Tuning an antibody against a bacterial RNA-binding protein

The target is a bacterial RNA-binding protein, or possibly one domain of it: MTQDQTPARPAPADVIDLQDYLKLAGLVDTGGEAKYLIQSGEVRLNGEVETRRRKKIQRGDRVKLDGQEHVVDF

The starting antibody Fv, with each chain numbered sequentially, is: VH: EVQLVESGGGLVKPGGSLRLSCAASGFTFSNYFMHWVRQTPEKRLEWVATIQPSRSRSYFPDSVKGRFTISRDNAKNSLYLQMNSLRAEDTAVYYCARAKNGISVSGYHQMAVWGQGTTVTVSS VL: DIVMTQTPLSLSVTPGQPASISCKSSQRLEAYGLVTLLNWYLQKPGQSPQLLIYYASRRFSGVPDRFSGSGSGTDFTLKISRVEAEDVGVYYCMQGLQRTLTFGGGTKVEIK

This is the structural model for those sequences.
């Protein structure tokens, strides 16, 4: 492996889209299902309905679906 | 003390059915993804089923899809595996397993608590 | 399905010496540029499996720090820095990237 000679880039924040979180967490089967549930108002983020499927989720956020609240722990 | 105790294993003929139970204690059962994992006589581990805390979804590998059903009774802290149309290759020790975290589900597949297992033998 | 290949199938280790176990996956196990969905489990003789490592490198609660996981992409390693008698058993890797969860074939660790 050759040495990387470029300056180190800042690490991105540990975030993902809300739709991707729902898939990662095993709460939905597909991105289309995630999009549908989010855009139809079935998902709450930190107590409020969230309809933006690309809303960024970070460690400590609270996501509610199907009457259960989940704390993001990645 | 967190515990999972499987029961219901036994000897059954090919084509038969068997229902496994897993009694859970020491934690809020309804908050957790639950799994069944089996260990074959060759000591291979094979995932068999997963069920969401809400019961709304369950997942299976193709090898058992349509033959096995996973269910849970959150009021009784119990997990079940109904196995139909059993085949010789279903012979295994069946473990129930709990996800590492209940209210944090991004690692739902991280199986942190396992029962002792119950043995299912499918033989003529 | 993602195929998980472990090597070696078995190894005999002198107490106090290091051990290294390889796990290779047929696909990359990174999700969304965020986490690597690889777990390690130990099954001691006569016991049920127990979780050792999750997210490729994070030790589960109560796991001694002589256990370390590393790797990315498709190549992963579990290292035991100084093997003790209680470390005997079969080690399994598992991927959680796909809904269909799959385990490696196992690596048996024995004391010489």
């Amino acid at each position: 492996m050759t040495q990387d000679q470029t300056p180190a880039r800042p690490a991105p924040a540990d975030v993902i889209d809300l739709q991707d979180y729902l898939k990662l967490a095993g709460l939905v089967d597909t991105g289309g299902e995630a999009k549908y549930l989010i855009q139809s108002g079935e998902v709450r983020l930190n107590g409020e309905v969230e309809t933006r499927r690309r809303k960024k989720i970070q460690r400590g956020d609270r996501v509610k679906l199907d009457g259960q609240e989940h704390v993001v722990d990645f | 003390e967190v515990q999972l105790v499987e029961s219901g294993g036994g000897l059954v003929k090919p084509g038969g059915s068997l229902r496994l139970s897993c009694a859970a204690s020491g934690f809020t059962f309804s908050n957790y993804f639950m799994h069944w994992v089996r260990q074959t006589p060759e000591k291979r581990l094979e995932w068999v089923a997963t069920i969401q805390p809400s019961r709304s979804r369950s997942y299976f590998p193709d090898s058992v899809k349509g033959r096995f059903t996973i269910s849970r009774d959150n009021a009784k802290n119990s997990l079940y595996l109904q196995m139909n149309s059993l085949r010789a290759e279903d012979t295994a020790v069946y473990y129930c397993a709990r996800a590492k975290n209940g209210i944090s589900v991004s690692g739902y597949h991280q199986m942190a608590v396992w029962g002792q297992g119950t043995t299912v033998t499918v033989s003529s | 399905d993602i195929v998980m290949t472990q090597t070696p199938l078995s190894l005999s280790v002198t107490p106090g010496q290091p051990a290294s176990i390889s796990c290779k996956s047929s696909q990359r196990l990174e999700a969304y540029g965020l986490v690597t969905l690889l777990n390690w489990y130990l099954q001691k003789p006569g016991q049920s499996p127990q979780l050792l490592i999750y997210y490729a490198s994070r030790r589960f609660s109560g796991v001694p720090d002589r256990f370390s996981g590393s790797g990315s992409g498709t190549d992963f390693t579990l290292k035991i820095s100084r093997v003790e008698a209680e470390d005997v058993g079969v080690y399994y890797c598992m991927q959680g990237l796909q809904r269909t969860l799959t385990f490696g074939g196992g690596t048996k660790v024995e004391i010489k």

All structures and effects on binding described here are computed predictions rather than measurements.

The first candidate combines H:S54M and H:H109T in the heavy chain with L:L34I in the light chain, and its predicted hold on the target is stronger. In CDR-H2, H:S54 only grazes the target's D66 and Q68 (target residues carry no prefix). The longer methionine rests against Q68, and neighboring H:R55 gains contact with D66. Neither residue at H:109 engages the target, while L:I34 keeps the leucine's contacts with D14, I16 and F74. No single mutation can be credited, and all three enter the baseline, the best design so far.

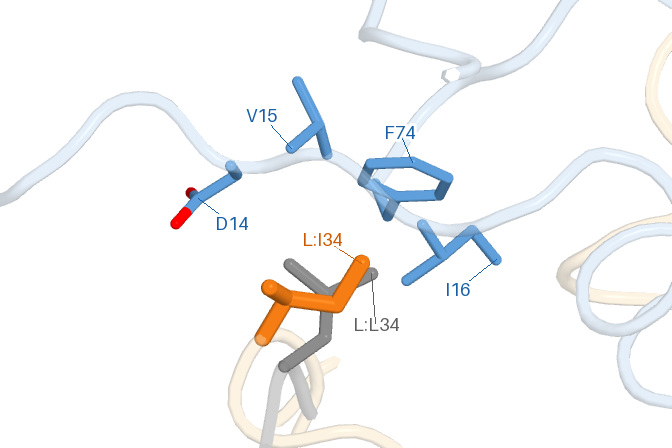
L:L34I beside D14, V15, I16 and F74, with the old side chain in gray, the new one in orange and target residues in blue. Here and below, any dashes link polar atoms that lie close in one sampled model; the text follows the consensus of the predictions, so the two can differ.

With H:R57Y in CDR-H2, the modelled complex seems more loosely bound. The arginine forms salt bridges with D29 and E33. Tyrosine lies against L27, V28 and E33 and hydrogen bonds to E33, but it has no charge, and H:Y59 loses its bond to D29. The new packing apparently cannot replace the charge pairing.

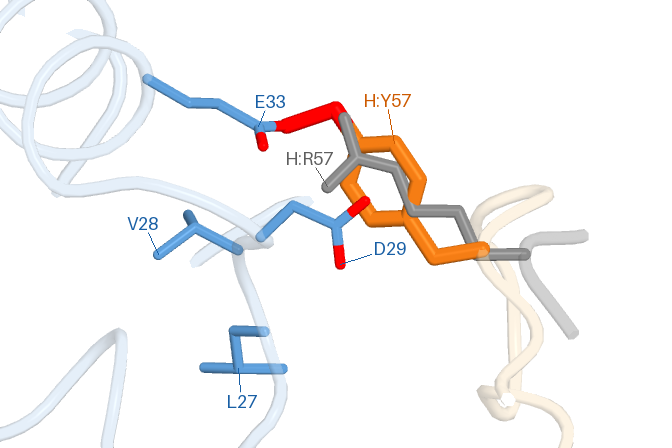
H:R57Y beside the target's L27, V28, D29 and E33.

Following H:S104T in CDR-H3, the antibody is expected to bind about as tightly as the baseline. Serine hydrogen bonds to D73 and the V71 backbone, whereas threonine only brushes E69 and V71. Those bonds seem dispensable here, but with nothing gained, serine stays.

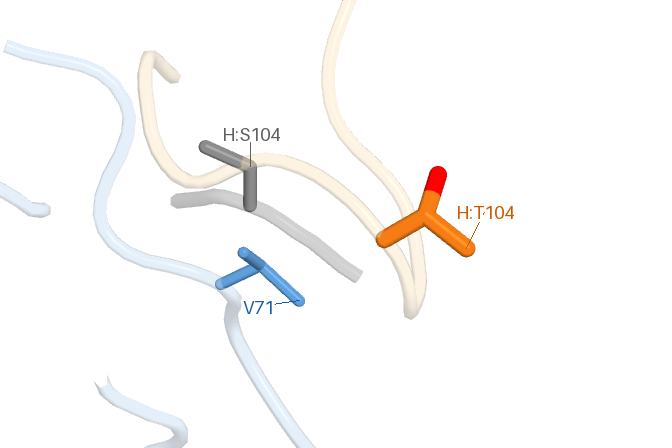
H:S104T near the target's V71, with the old binder laid onto the new pose.

Putting H:S30A, H:F33M, L:L37F and L:Y55S together gives a poorer predicted binder. H:M33 and L:F37 preserve the contacts with G26 and L24, respectively. However, H:30 loses its backbone hydrogen bond to Q68, and the small serine at L:55 gives up the tyrosine's bond to D73 and its packing against F74. In CDR-H3, H:I103 trades its backbone bond with V71 for contacts with A25, L27 and H70. Any of these losses could contribute.

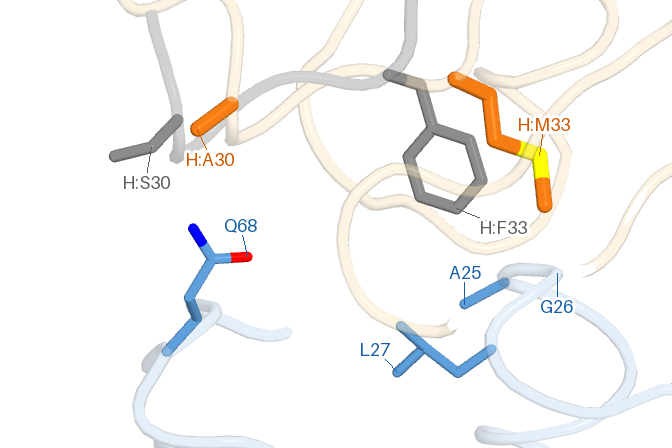
H:F33M and H:S30A with the target's A25, G26, L27 and Q68.

The set H:Q52L, H:M54L, H:R57S and L:R99P weakens predicted affinity. Leucine at H:54 still meets Q68, but the other mutations strip away polar contacts: H:52 loses its hydrogen bond to the G26 backbone, H:57 its salt bridges, and L:99 both its bridge to D29 and its bond to the V28 backbone. Taking both arginines away from this acidic patch is a plausible cause.

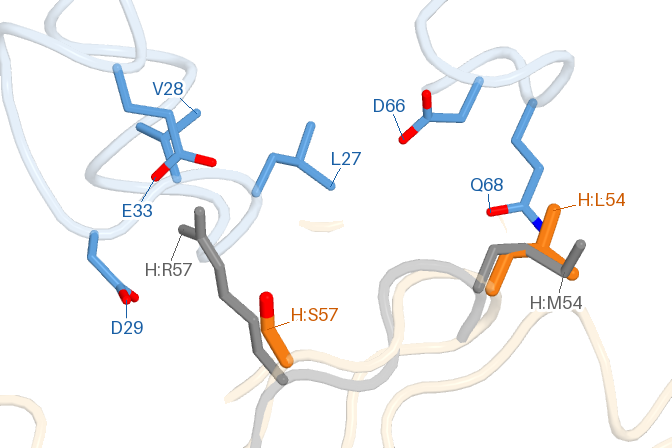
H:R57S and H:M54L with target residues including D29, E33, D66 and Q68.

As a variant of the baseline, H:Q52N is computed to be a weaker binder. Asparagine keeps the amide but is one carbon shorter, apparently too short to reach the G26 backbone as glutamine does. H:R57 also stops packing against D29, and H:S104 loses its bond to V71.

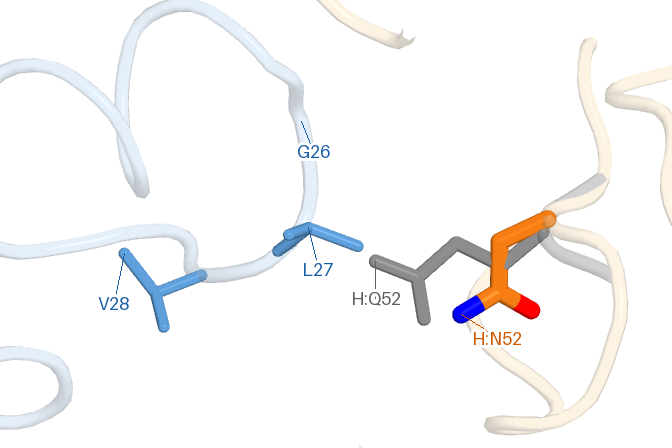
H:Q52N beside the target's G26, L27 and V28.

In the H:R57I variant, the predicted hold on the target is weaker. Isoleucine only skims L27, D29 and E33, and a new hydrogen bond from H:Y59 to the G26 backbone does not appear to offset the lost salt bridges. As with tyrosine, the missing charge is the likely problem.

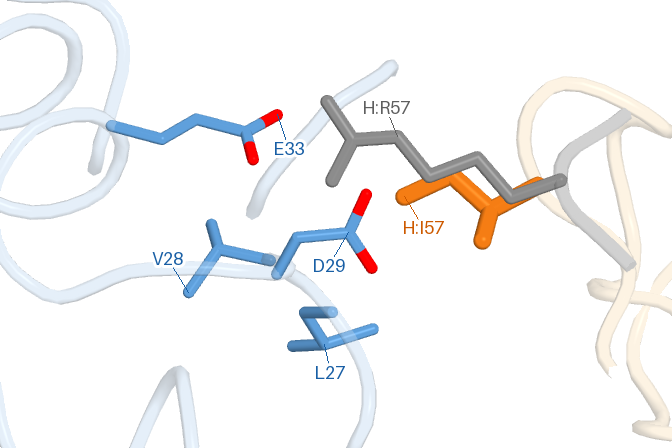
H:R57I beside the target's L27, V28, D29 and E33.

With H:F33V in CDR-H1, the computed complex looks more loosely bound. The phenylalanine ring lies against G26, where the lack of a side chain lets a flat group approach the backbone. Valine makes no lasting contact and is probably too small. Contacts from H:R55 to D66 and from H:S104 to D73 also fall away.

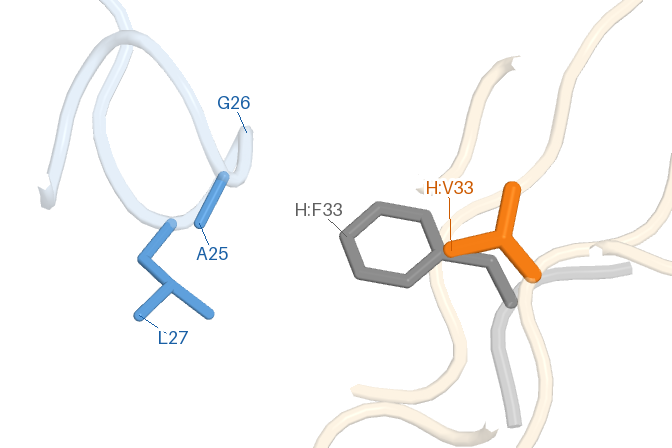
H:F33V beside the target's A25, G26 and L27.

Following H:S104K, H:S106V and L:I34Y, the antibody is predicted to bind far less tightly. Both CDR-H3 serines hydrogen bond to D73, and neither replacement does: lysine hardly reaches H70 and V71, while valine sits against Y21, L24 and F74. L:Y34 keeps I16 but exchanges D14 and F74 for A13. H:I103 shifts its backbone bond from V71 to H70, and CDR-H1 loses its bonds to Q68. The disruption is too widespread to pin on one mutation.

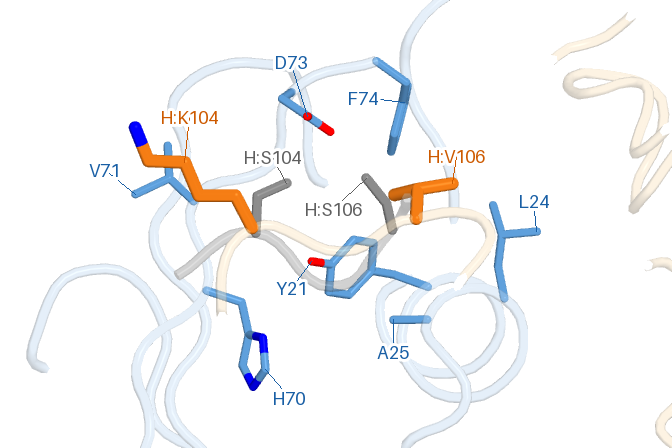
H:S106V and H:S104K with target residues including Y21, L24, V71, D73 and F74.

H:S56G in CDR-H2 likely makes a better binder, according to the prediction, and it joins the baseline. Neither residue has a stable contact with the target, so the contacts do not explain the gain. Glycine's backbone freedom might ease the loop between H:R55 and H:R57.

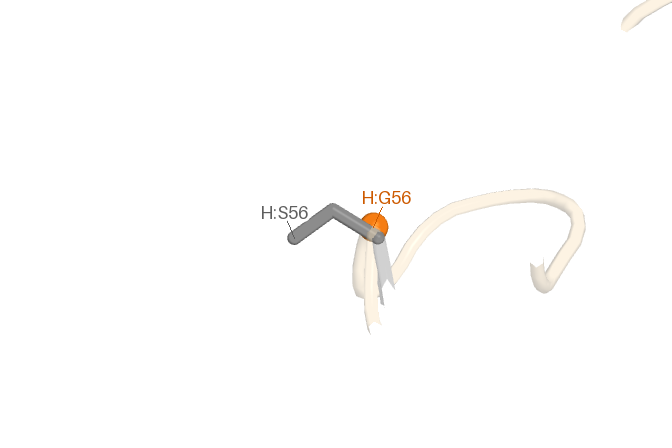
H:S56G, with no target residue close enough to draw.

Combining H:M54Y, H:S104M, L:Y32S and L:V35W lowers the expected affinity. H:Y54 adds L27 to its Q68 contact, H:M104 replaces a hydrogen bond to D73 with packing against D73 and F74, and L:W35 swaps L24 for I16. At L:32, a ring covering I16, D20 and L24 gives way to a serine bonded to D20. CDR-H3 gains backbone bonds to Y21 and L24, but the CDR-H1 bonds to Q68 and the salt bridge from H:K100 to D73 disappear. The losses seem to outweigh the gains.

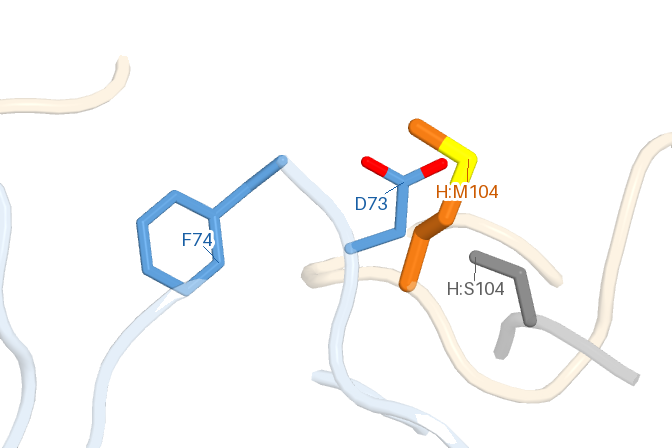
H:S104M near the target's D73 and F74, with the old binder laid onto the new pose.

As a variant of the baseline, H:K100R is modelled as an about equally effective binder. Either positive side chain at this CDR-H3 position forms a salt bridge with D73, which probably explains the tie, although L:Y55 stops packing against D73. The baseline is unchanged.

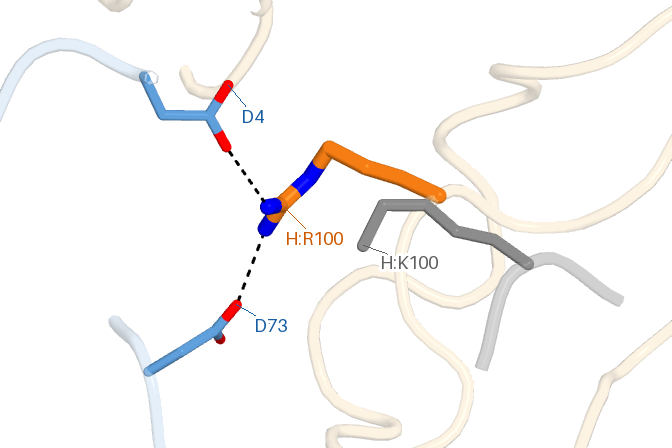
H:K100R with the target's D4 and D73.

In the H:Q110E variant, the computed grip on the target is weaker. This CDR-H3 position makes no lasting target contact before or after. L:Y55 again loses its packing against D73, but the previous candidate tolerates that, so the contacts leave this result unexplained.

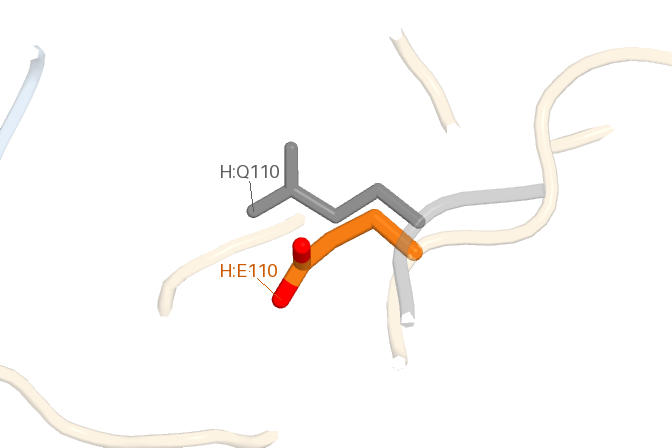
H:Q110E, with no target residue near enough to show.

With L:I34V in CDR-L1, the predicted complex seems about as tightly bound. Valine keeps D14, I16 and F74 and also touches V15, suggesting that a slightly smaller aliphatic side chain serves this largely hydrophobic patch equally well. The baseline keeps isoleucine.

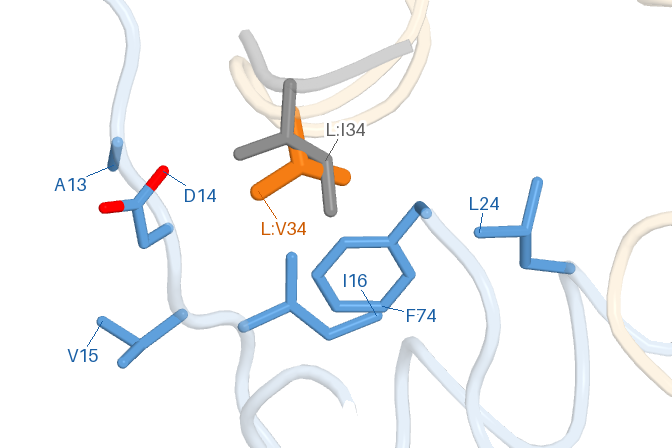
L:I34V with target residues including D14, V15, I16 and F74.

Following H:K100R, H:Q110E, H:A112G and L:T100P, the antibody is expected to bind more tightly, and all four are carried forward. Only H:100 contacts the target, retaining its bridge to D73. The gains appear elsewhere in CDR-H3, where H:V105 pairs backbones with V71 and H:S106 adds hydrogen bonds to D73. Meanwhile, L:Y55 loses its packing against F74 and L:R99 its bond to V28. Since H:K100R alone is neutral and H:Q110E alone is unfavorable, the benefit presumably comes from the other two mutations or from the combination, perhaps through a change in loop shape.

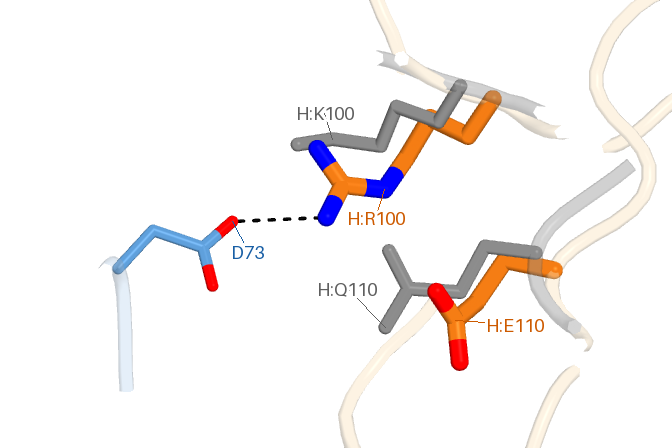
H:K100R and H:Q110E with the target's D73.

H:R57H gives what is predicted to be a poorer binder than this baseline. Histidine, shorter than arginine and mostly uncharged at neutral pH, only brushes D29 and E33. The lost salt bridges again suggest that this site needs both reach and charge.

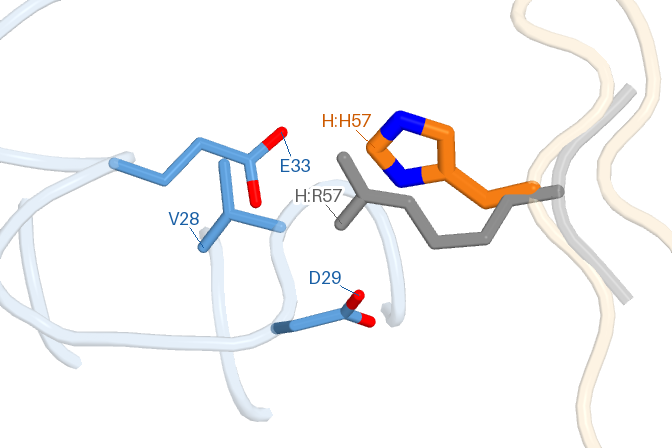
H:R57H beside the target's V28, D29 and E33.

H:S106Y sharply weakens predicted affinity. The serine sits in a web of hydrogen bonds with D73 and the F74 backbone, whereas tyrosine merely rests against A25. Neighboring H:V105 also loses its backbone bonds to Y21 and V71. Together with the earlier candidate carrying valine here, this suggests that the position needs a side chain both small and polar.

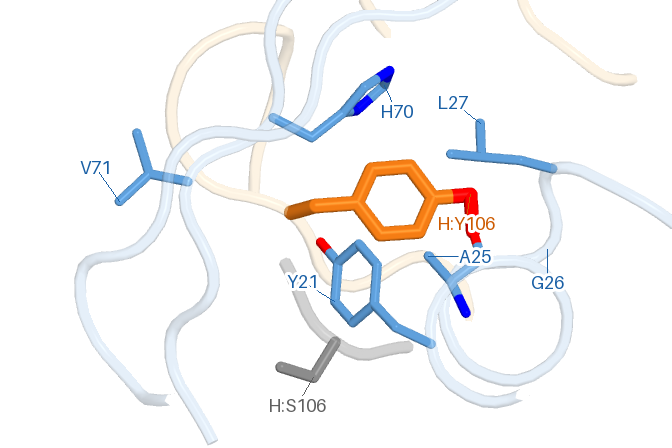
H:S106Y with target residues including Y21, A25, H70 and V71, the old binder laid onto the new pose.

The best design overall therefore carries H:S54M, H:S56G, H:K100R, H:H109T, H:Q110E, H:A112G, L:L34I and L:T100P. It is predicted to bind far better than the starting antibody, and its interface is modelled with confidence.

Its sequence is: VH: EVQLVESGGGLVKPGGSLRLSCAASGFTFSNYFMHWVRQTPEKRLEWVATIQPMRGRSYFPDSVKGRFTISRDNAKNSLYLQMNSLRAEDTAVYYCARARNGISVSGYTEMGVWGQGTTVTVSS VL: DIVMTQTPLSLSVTPGQPASISCKSSQRLEAYGIVTLLNWYLQKPGQSPQLLIYYASRRFSGVPDRFSGSGSGTDFTLKISRVEAEDVGVYYCMQGLQRPLTFGGGTKVEIK

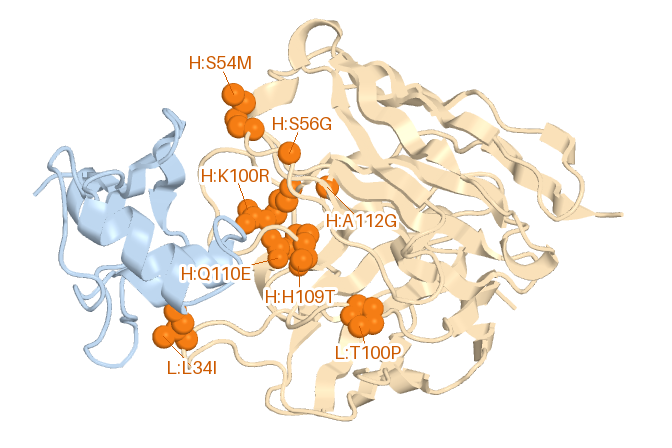
The whole final complex, with the target in pale blue, the binder in pale orange and side chains that differ from the start as orange spheres.

Against this target, the predictions favor long, positive side chains facing the acidic residues. The clearest case is H:R57 at D29 and E33, accompanied by L:R99 at D29, H:R55 at D66, and lysine or arginine at H:100 for D73. They also favor a CDR-H3 that pairs its backbone with the strand at V71 and keeps the small, polar H:S106 at D73 and F74. Around G26, they prefer the reach of glutamine at H:52 and a large side chain such as phenylalanine at H:33. Isoleucine or valine suits L:34 beside I16 and F74, and methionine at H:54 fits against Q68, though its contribution is never isolated.

The modelled results argue against neutral residues at H:57, shorter ones at H:52 or H:33, and bulk at H:106. They also reward some loop changes outside the contact surface, such as glycine at H:56, and show that a mutation that is unfavorable alone can belong to a favorable combination.